The target is the bacterial protein ribosome-binding factor A.

Target sequence: MAARPMHANPDLAGIWEKPRRRPARVADTIKTEIALLLLRKIKDPRLTQVTITNVSVTDDLAMARVFYSVYEDAAAEEAGQGLLKATGFIRSHLAHVLSMRHVPKLLFLYDESLRRQADMERLFHEIEQEDGSKTD

Starting minibinder: QSEVERLLASFSTSELREAHRDWQEMMRAVRSGADDADDSEARIAALDQYQDDLYRVLKRRAQ

Folding the sequences together gives this model.
């Protein structure tokens, strides 16, 4: 495949390197089980807006990065605190479901990418509609 | 204004869309990947900076 200009930029070379592949089944199970716990078992009001957007797990299964978003950005701090408080409960559940003696450490990371992507799409739309005319 | 922002400012709007699409694919891959946590956080921060540069170029062009 041909290198694109921004991929060839030396200042950016590292960010375009393909990450290592992961065991998808463990990460998918963790994502599903945490989402179910948030929906059905965890009653902390700080977590009512939380959506799990992605999960990745290191090859040695020692760490799971759990990305989450919230409907209102202002709730992100409280959601993070609620997830931290629920960590023990979540890990105990995962140990049962995964039949693992040592469950991955959970690192919860806030994901604001959905809001930024919407902003970007709006700007593209405005530019692409700018031909010197206004719509009715 | 960073060197990345200047490079992006030279792109057509369709090229900027392509760059944003490449960004989306890479961010998804980094967040799904098995890389070390410290390496992934550094990659995410660099990709966030890249998106900020893209956003500034688009805002300027939309004026």
């Amino acid at each position: 495949m041909a290198a694109r200009p921004m991929h060839a930029n030396p200042d950016l070379a590292g960010i375009w390197e393909k990450p290592r592949r992961r065991p998808a089944r463990v990460a998918d199970t963790i994502k599903t089980e945490i989402a179910l716990l948030l929906l059905r078992k965890i009653k902390d009001p700080r977590l009512t807006q939380v959506t799990i957007t992605n999960v990745s797990v290191t090859d040695d299964l020692a760490m799971a990065r759990v990305f989450y978003s919230v409907y209102e950005d202002a709730a992100a701090e409280e959601a993070g605190q609620g997830l931290l408080k629920a960590t023990g409960f979540i890990r105990s559940h995962l140990a049962h479901v995964l039949s693992m003696r040592h469950v991955p450490k959970l690192l919860f990371l806030y994901d604001e990418s959905l809001r930024r992507q919407a902003d970007m799409e709006r700007l593209f739309h405005e530019i692409e509609q700018e031909d010197g005319s206004k719509t009715d | 204004q960073s060197e990345v922002e200047r490079l992006l400012a030279s792109f057509s709007t369709s090229e900027l869309r392509e760059a944003h699409r490449d960004w989306q694919e890479m961010m998804r891959a980094v967040r799904s990947g098995a890389d070390d946590a410290d390496d992934s956080e550094a990659r995410i921060a660099a990709l966030d900076q890249y998106q900020d540069d893209l956003y500034r170029v688009l805002k300027r062009r939309a004026q």

Every gain, loss or lack of change described here is a computed estimate, as is every structure, and none was measured.

The first trial made the replacement W23Y in the binder's second helix, and predicted binding was essentially unchanged. The tryptophan had only grazed the target's W16 and Q117, and the tyrosine grazed W16 alone. Elsewhere, binder L7 and L8 reached target M6, while binder Q24 slipped off target Q117. One lightly engaged aromatic ring had apparently stood in for another. The starting design remained the parent, the design on which the next trial was built.

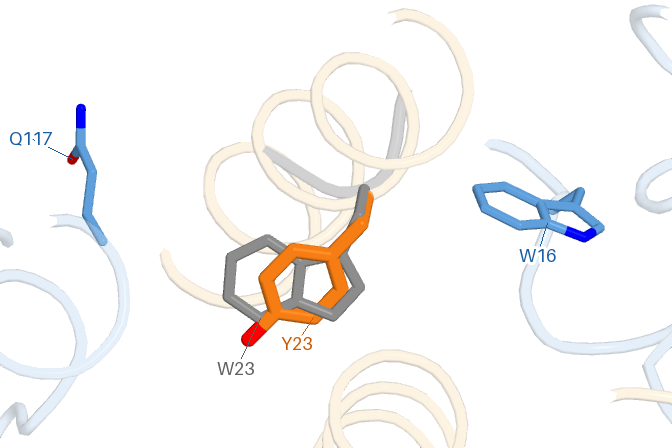
W23Y near target W16 and Q117, with the old side chain in gray, the new one in orange and the target's residues in blue. These views use one predicted model apiece and draw its polar contacts as dashes; only those that persist from model to model count as bonds in the text.

With L47W, in the third helix, the modelled interface deteriorated. The leucine had rested against target I15, a simple pairing of two aliphatic side chains. With tryptophan there, the binder could not be placed reliably on the target, so there were no new contacts to read. A large, rigid ring may have been too much for the space beside I15. The leucine stayed.

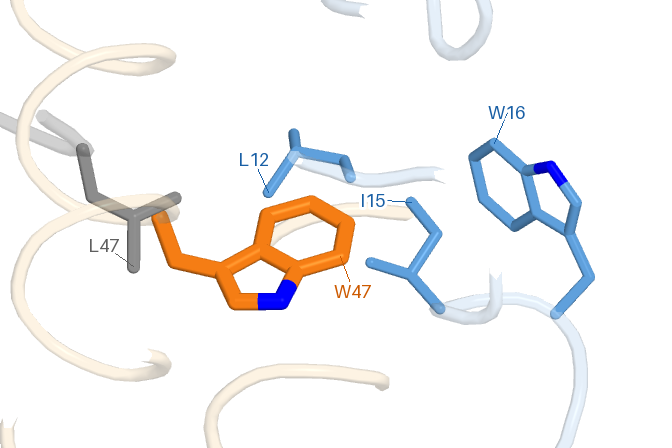
L47W with target L12, I15 and W16.

A34H/Y50Q/K59G made the design less likely to bind, by the model. In the parent, A34, in the loop between the second and third helices, had hydrogen-bonded through its backbone to target R20 and touched R22. On the third helix, Y50 had lain against target L12 and W16, and K59 had just brushed target L123. The variant gave no trustworthy complex. Removing a ring from a hydrophobic patch could be costly, as could putting glycine in a helix, but the blame could not be assigned, and all three replacements were dropped.

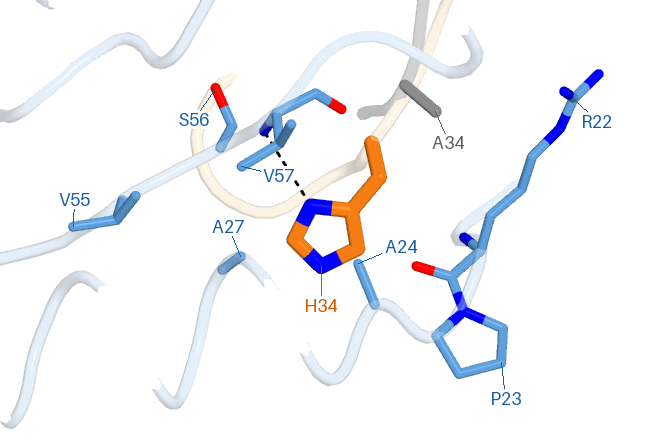
A34H with target residues including R22, A24, S56 and V57.

F11Q, in the loop after the first helix, performed on a par with the parent in silico. The phenylalanine had leaned on target P5, and the glutamine leaned on the neighboring M6 instead. The new contact may have made up for the old one, but the replacement was not kept.

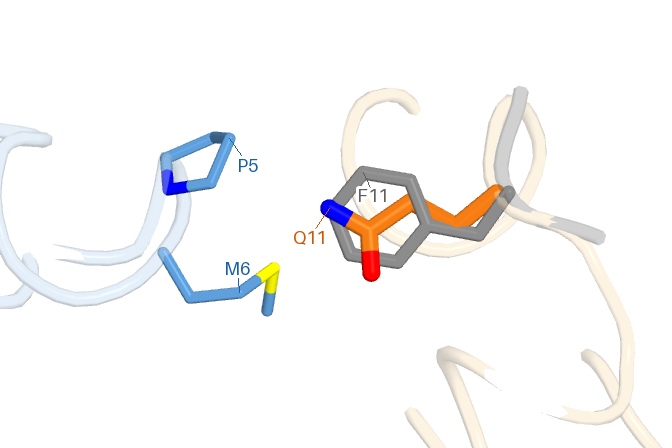
F11Q beside target P5 and M6.

Next came D35M, and the modelled interface held steady. This loop aspartate had touched target P19 and hydrogen-bonded to the backbone of R20. Methionine kept the P19 contact and used its own backbone to bond to target R22. Binder A34 lost its backbone pairing with R20, while binder A37 met target T58 and binder E41 formed a salt bridge with target R65. The loop seemed to have exchanged one set of contacts for another of similar worth, and the parent was retained.

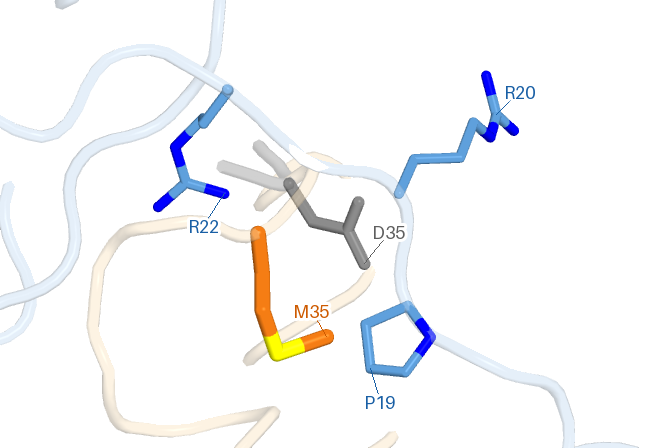
D35M with target P19, R20 and R22, the old binder superimposed on the new pose.

Predicted binding was weaker for F11N/A34E/L54F. These replacements changed the side chain against target P5, the loop residue at target R20 and R22, and a third-helix leucine against target M120. No dependable binding arrangement emerged. Added charge in the loop or added bulk beside M120 might have been responsible, but none of the three was tested alone. They were discarded together.

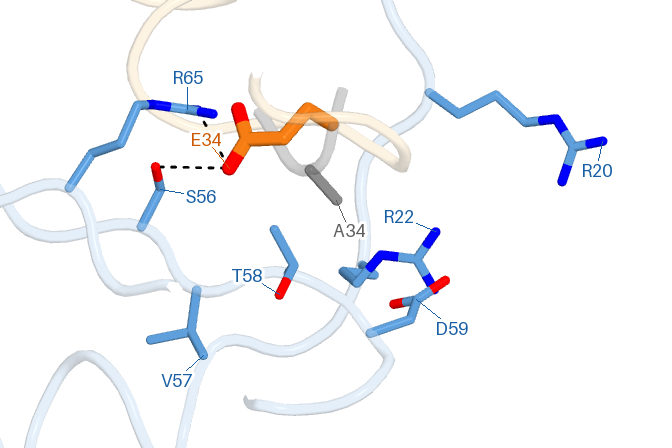
A34E among target residues including R20, R22, D59 and R65.

With S40F, in the third helix, the modelled interface improved. The serine had scarcely reached target R65. The phenylalanine settled against R65, F67 and L109, all on the target's strands, although binder Q24 lost its contact with target Q117. The likely explanation is that the ring covered a surface that serine was too short to use: an aromatic side chain, a leucine and the long stem of an arginine all make good neighbors for phenylalanine. This design became the parent.

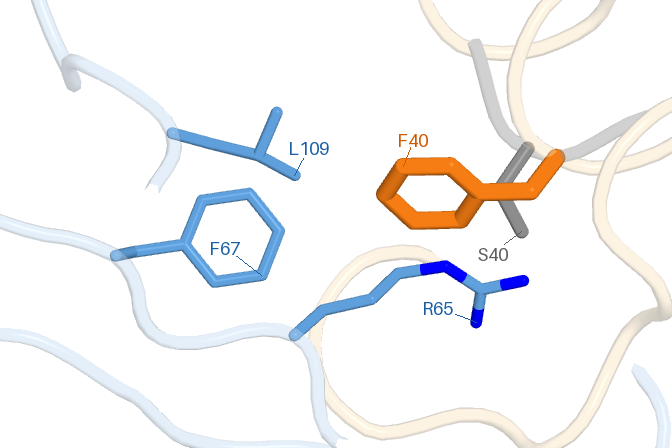
S40F with target R65, F67 and L109.

On that new parent, L54V made no appreciable difference to predicted binding. Leucine had sat against target M120, whereas the shorter valine hardly reached it. Binder L16 and A62 also lost touch with target F124 and I127, respectively, while binder A19 picked up target P5 and binder L7 moved from target P5 to A8. Close contact from position 54 was apparently dispensable here, but shortening it brought no benefit, so leucine remained.

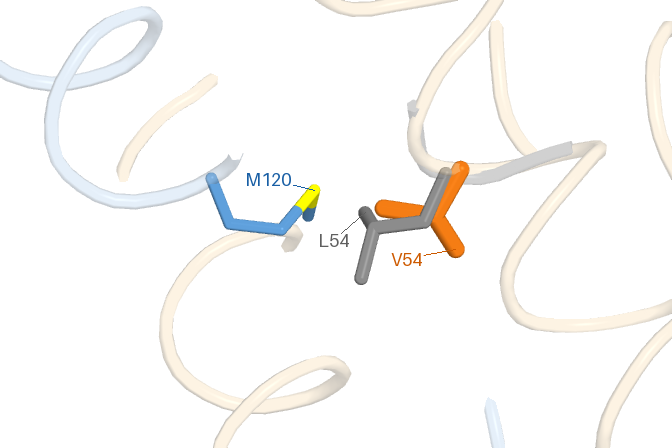
L54V next to target M120.

R31M, in the second helix, left the design about as likely to bind, by the model. The arginine had looked important: it made a salt bridge with target D111, hydrogen-bonded to S113, lay against F67, and bonded through its backbone to N54 and S56. Methionine simply nestled against N54 and F67. Elsewhere, binder F40 gained target S56 and binder Y55 gained target D119, while binder D35 lost a backbone bond to target R65. Exposed polar interactions compete with water, which may explain why nonpolar contact served about equally well. The parent did not change.

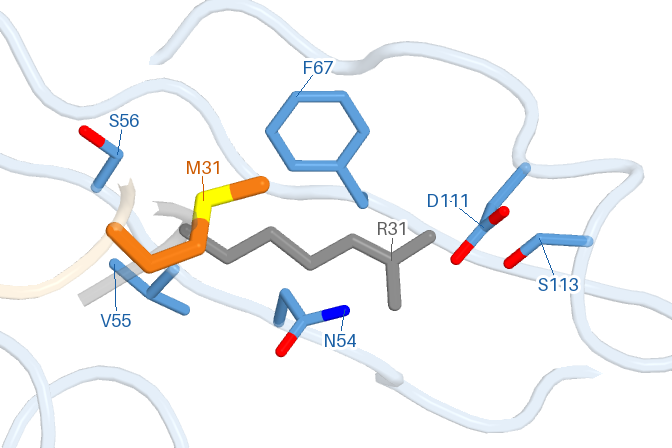
R31M with target residues including N54, F67, D111 and S113.

W23L/R31V/Q51M also matched the parent in silico. Binder W23, which in this parent lay against target S113 and Q117, gave way to a leucine touching target W16. Valine at 31, like methionine before it, gave up the arginine's polar bonds and contacted target N54 and F67. In the third helix, Q51 had touched target R116 and M120, and methionine kept only R116. Gains and losses could have cancelled, but the result again suggested that the salt bridge from position 31 was optional. None of these replacements was carried forward.

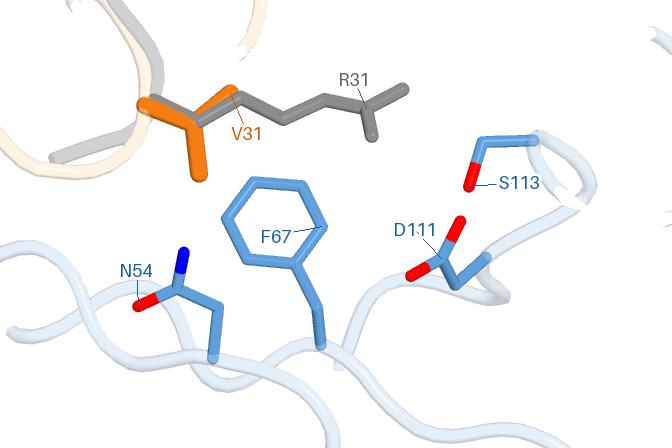
R31V with target N54, F67, D111 and S113.

With Q51Y, predicted binding was much stronger. The tyrosine kept the glutamine's contacts with target R116 and M120 and added a hydrogen bond to the backbone of R116. Around it, binder W23 came against R116 and binder Y50 reached target I15, which binder R43 let go. Tyrosine offers a broad face for arginine and methionine side chains to lie on, with a hydroxyl at its tip. That combination probably suited this target helix, and methionine, in the previous trial, had offered neither ring nor hydroxyl. The design carrying S40F/Q51Y became the parent.

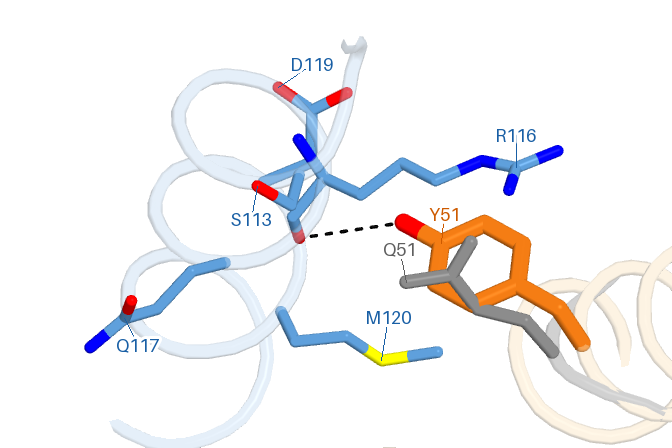
Q51Y with target residues including R116, Q117 and M120.

F11I underperformed this parent in silico. The loop phenylalanine, by now against target M6, became an isoleucine that only skimmed P5, and the whole binder shifted. Binder L8 and M26 found target P5 and M6, respectively, and binder A34 bonded to target R21. However, binder A29 left target P19, and binder R31 lost its backbone bonds to target N54 and S56. Since glutamine had been tolerated on an earlier parent, the trouble may have been isoleucine's shorter, branched shape more than the missing ring. Phenylalanine was kept.

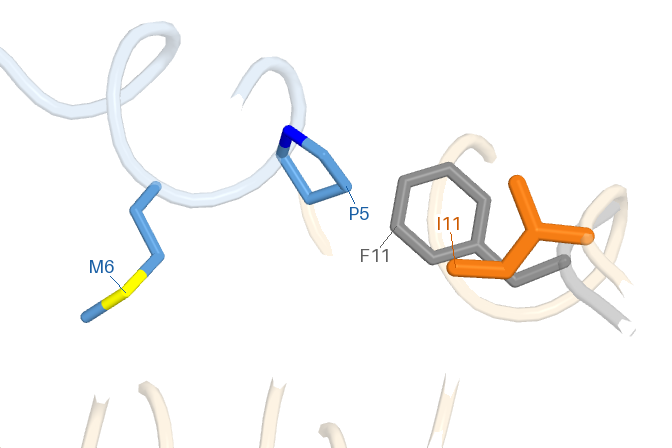
F11I beside target P5 and M6.

W23Y was then tried on the current parent, and the modelled interface neither improved nor deteriorated. The tryptophan had been resting against target R116, and the tyrosine hydrogen-bonded to it instead. The two ways of engaging the arginine seemed about equivalent, and tryptophan stayed.

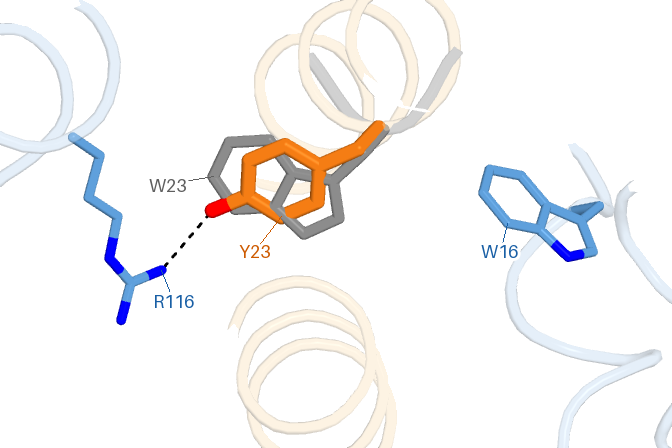
W23Y with target W16 and R116.

Q24E, one position along the second helix, made binding less likely, by the model. Both glutamine and glutamate made only glancing contact with target Q117, so the local contacts did not explain the result. Farther away, binder F11 lost target M6 and binder D35 lost target P19. The side chains are nearly the same shape, which made the new negative charge a plausible cause. The replacement was set aside.

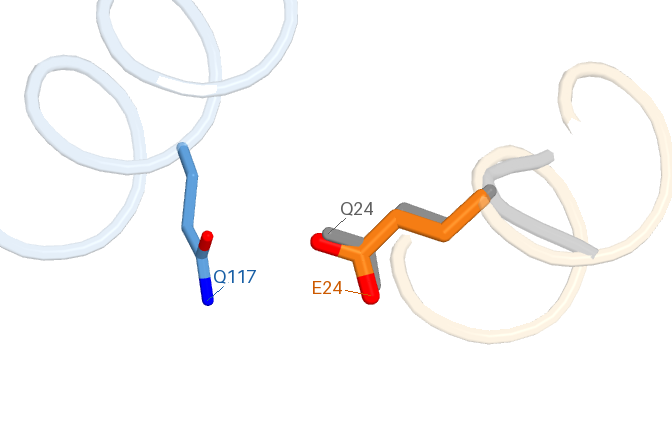
Q24E near target Q117.

S10R/G33S/A34Q outperformed the parent in silico. Position 10, in the first helix, had no lasting contact with the target as either serine or arginine. In the loop, G33 had hovered near several target residues, and serine made definite contact with target P19. A34 had touched target R20, R22 and D59, pairing its backbone with both R20 and D59. Glutamine kept the D59 pairing and lay against T58 and D59, leaving the arginines behind. Binder D35 lost its hold on target P19 and R20, and binder F11 left target M6.

The loop may have found a better seat, helped by the loss of a flexible glycine, but no single replacement could be credited, and R10 could have acted indirectly. All three passed into the new parent.

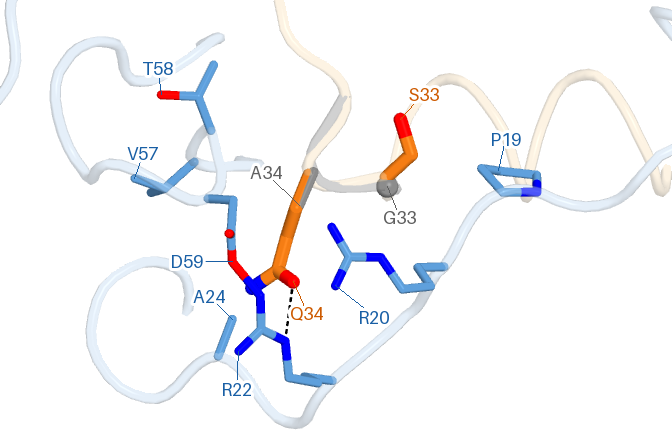
A34Q and G33S with target residues including P19, R20, T58 and D59.

With Q24M, predicted binding stayed about the same. Methionine made fuller contact with target Q117 than the glutamine had, to no evident advantage. Of the side chains seen at this position, the two uncharged ones were comparable and only the acidic one fell behind. Glutamine was retained.

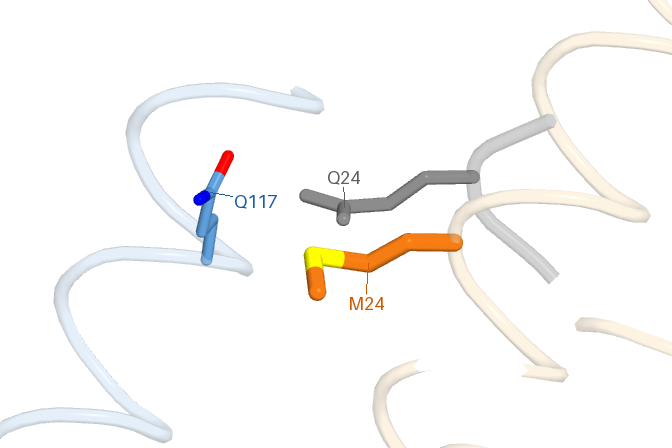
Q24M near target Q117.

The best design overall carried S10R/G33S/A34Q/S40F/Q51Y. Its complex was modelled with confidence, and its predicted binding was much stronger than that of the starting design.

Final minibinder: QSEVERLLARFSTSELREAHRDWQEMMRAVRSSQDDADDFEARIAALDQYYDDLYRVLKRRAQ

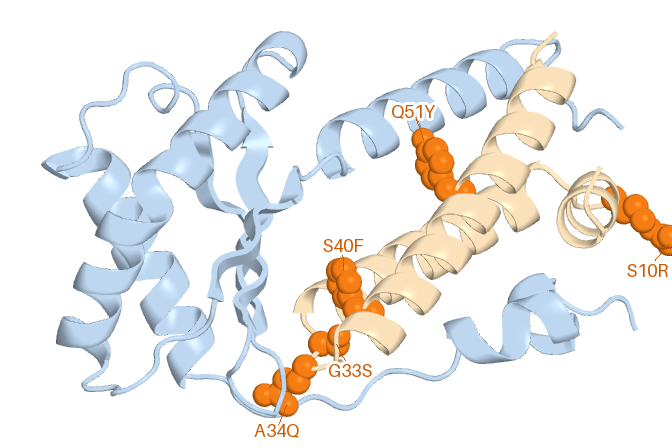
The whole final complex, with the target in pale blue, the binder in pale orange and the side chains that differ from the start as orange spheres.

For this target, the predictions favor two aromatic side chains on the binder's third helix: phenylalanine at 40, covering target R65, F67 and L109, and tyrosine at 51, lying against target R116 and M120 and bonding to the R116 backbone. They also favor S33 and Q34, at target P19, T58 and D59, though only as a set with R10.

In the final model, binder L16, H20, Y55, L58 and A62 lined the hydrophobic face formed by target M120, L123, F124 and I127, and binder M26, L47 and Y50 covered the patch around target L12, I15 and W16. Binder R17, E18 and D48 added salt bridges with target E121 and E128, R4, and R116, respectively. Most of these positions were never varied, so their importance rests on the modelled structure alone.

There was latitude at binder positions 23, 31, 35 and 54, where different side chains brought no predicted gain or loss. The predictions argue against tryptophan in place of leucine at 47, isoleucine at 11 and glutamate at 24, and against A34H/Y50Q/K59G and F11N/A34E/L54F as combinations.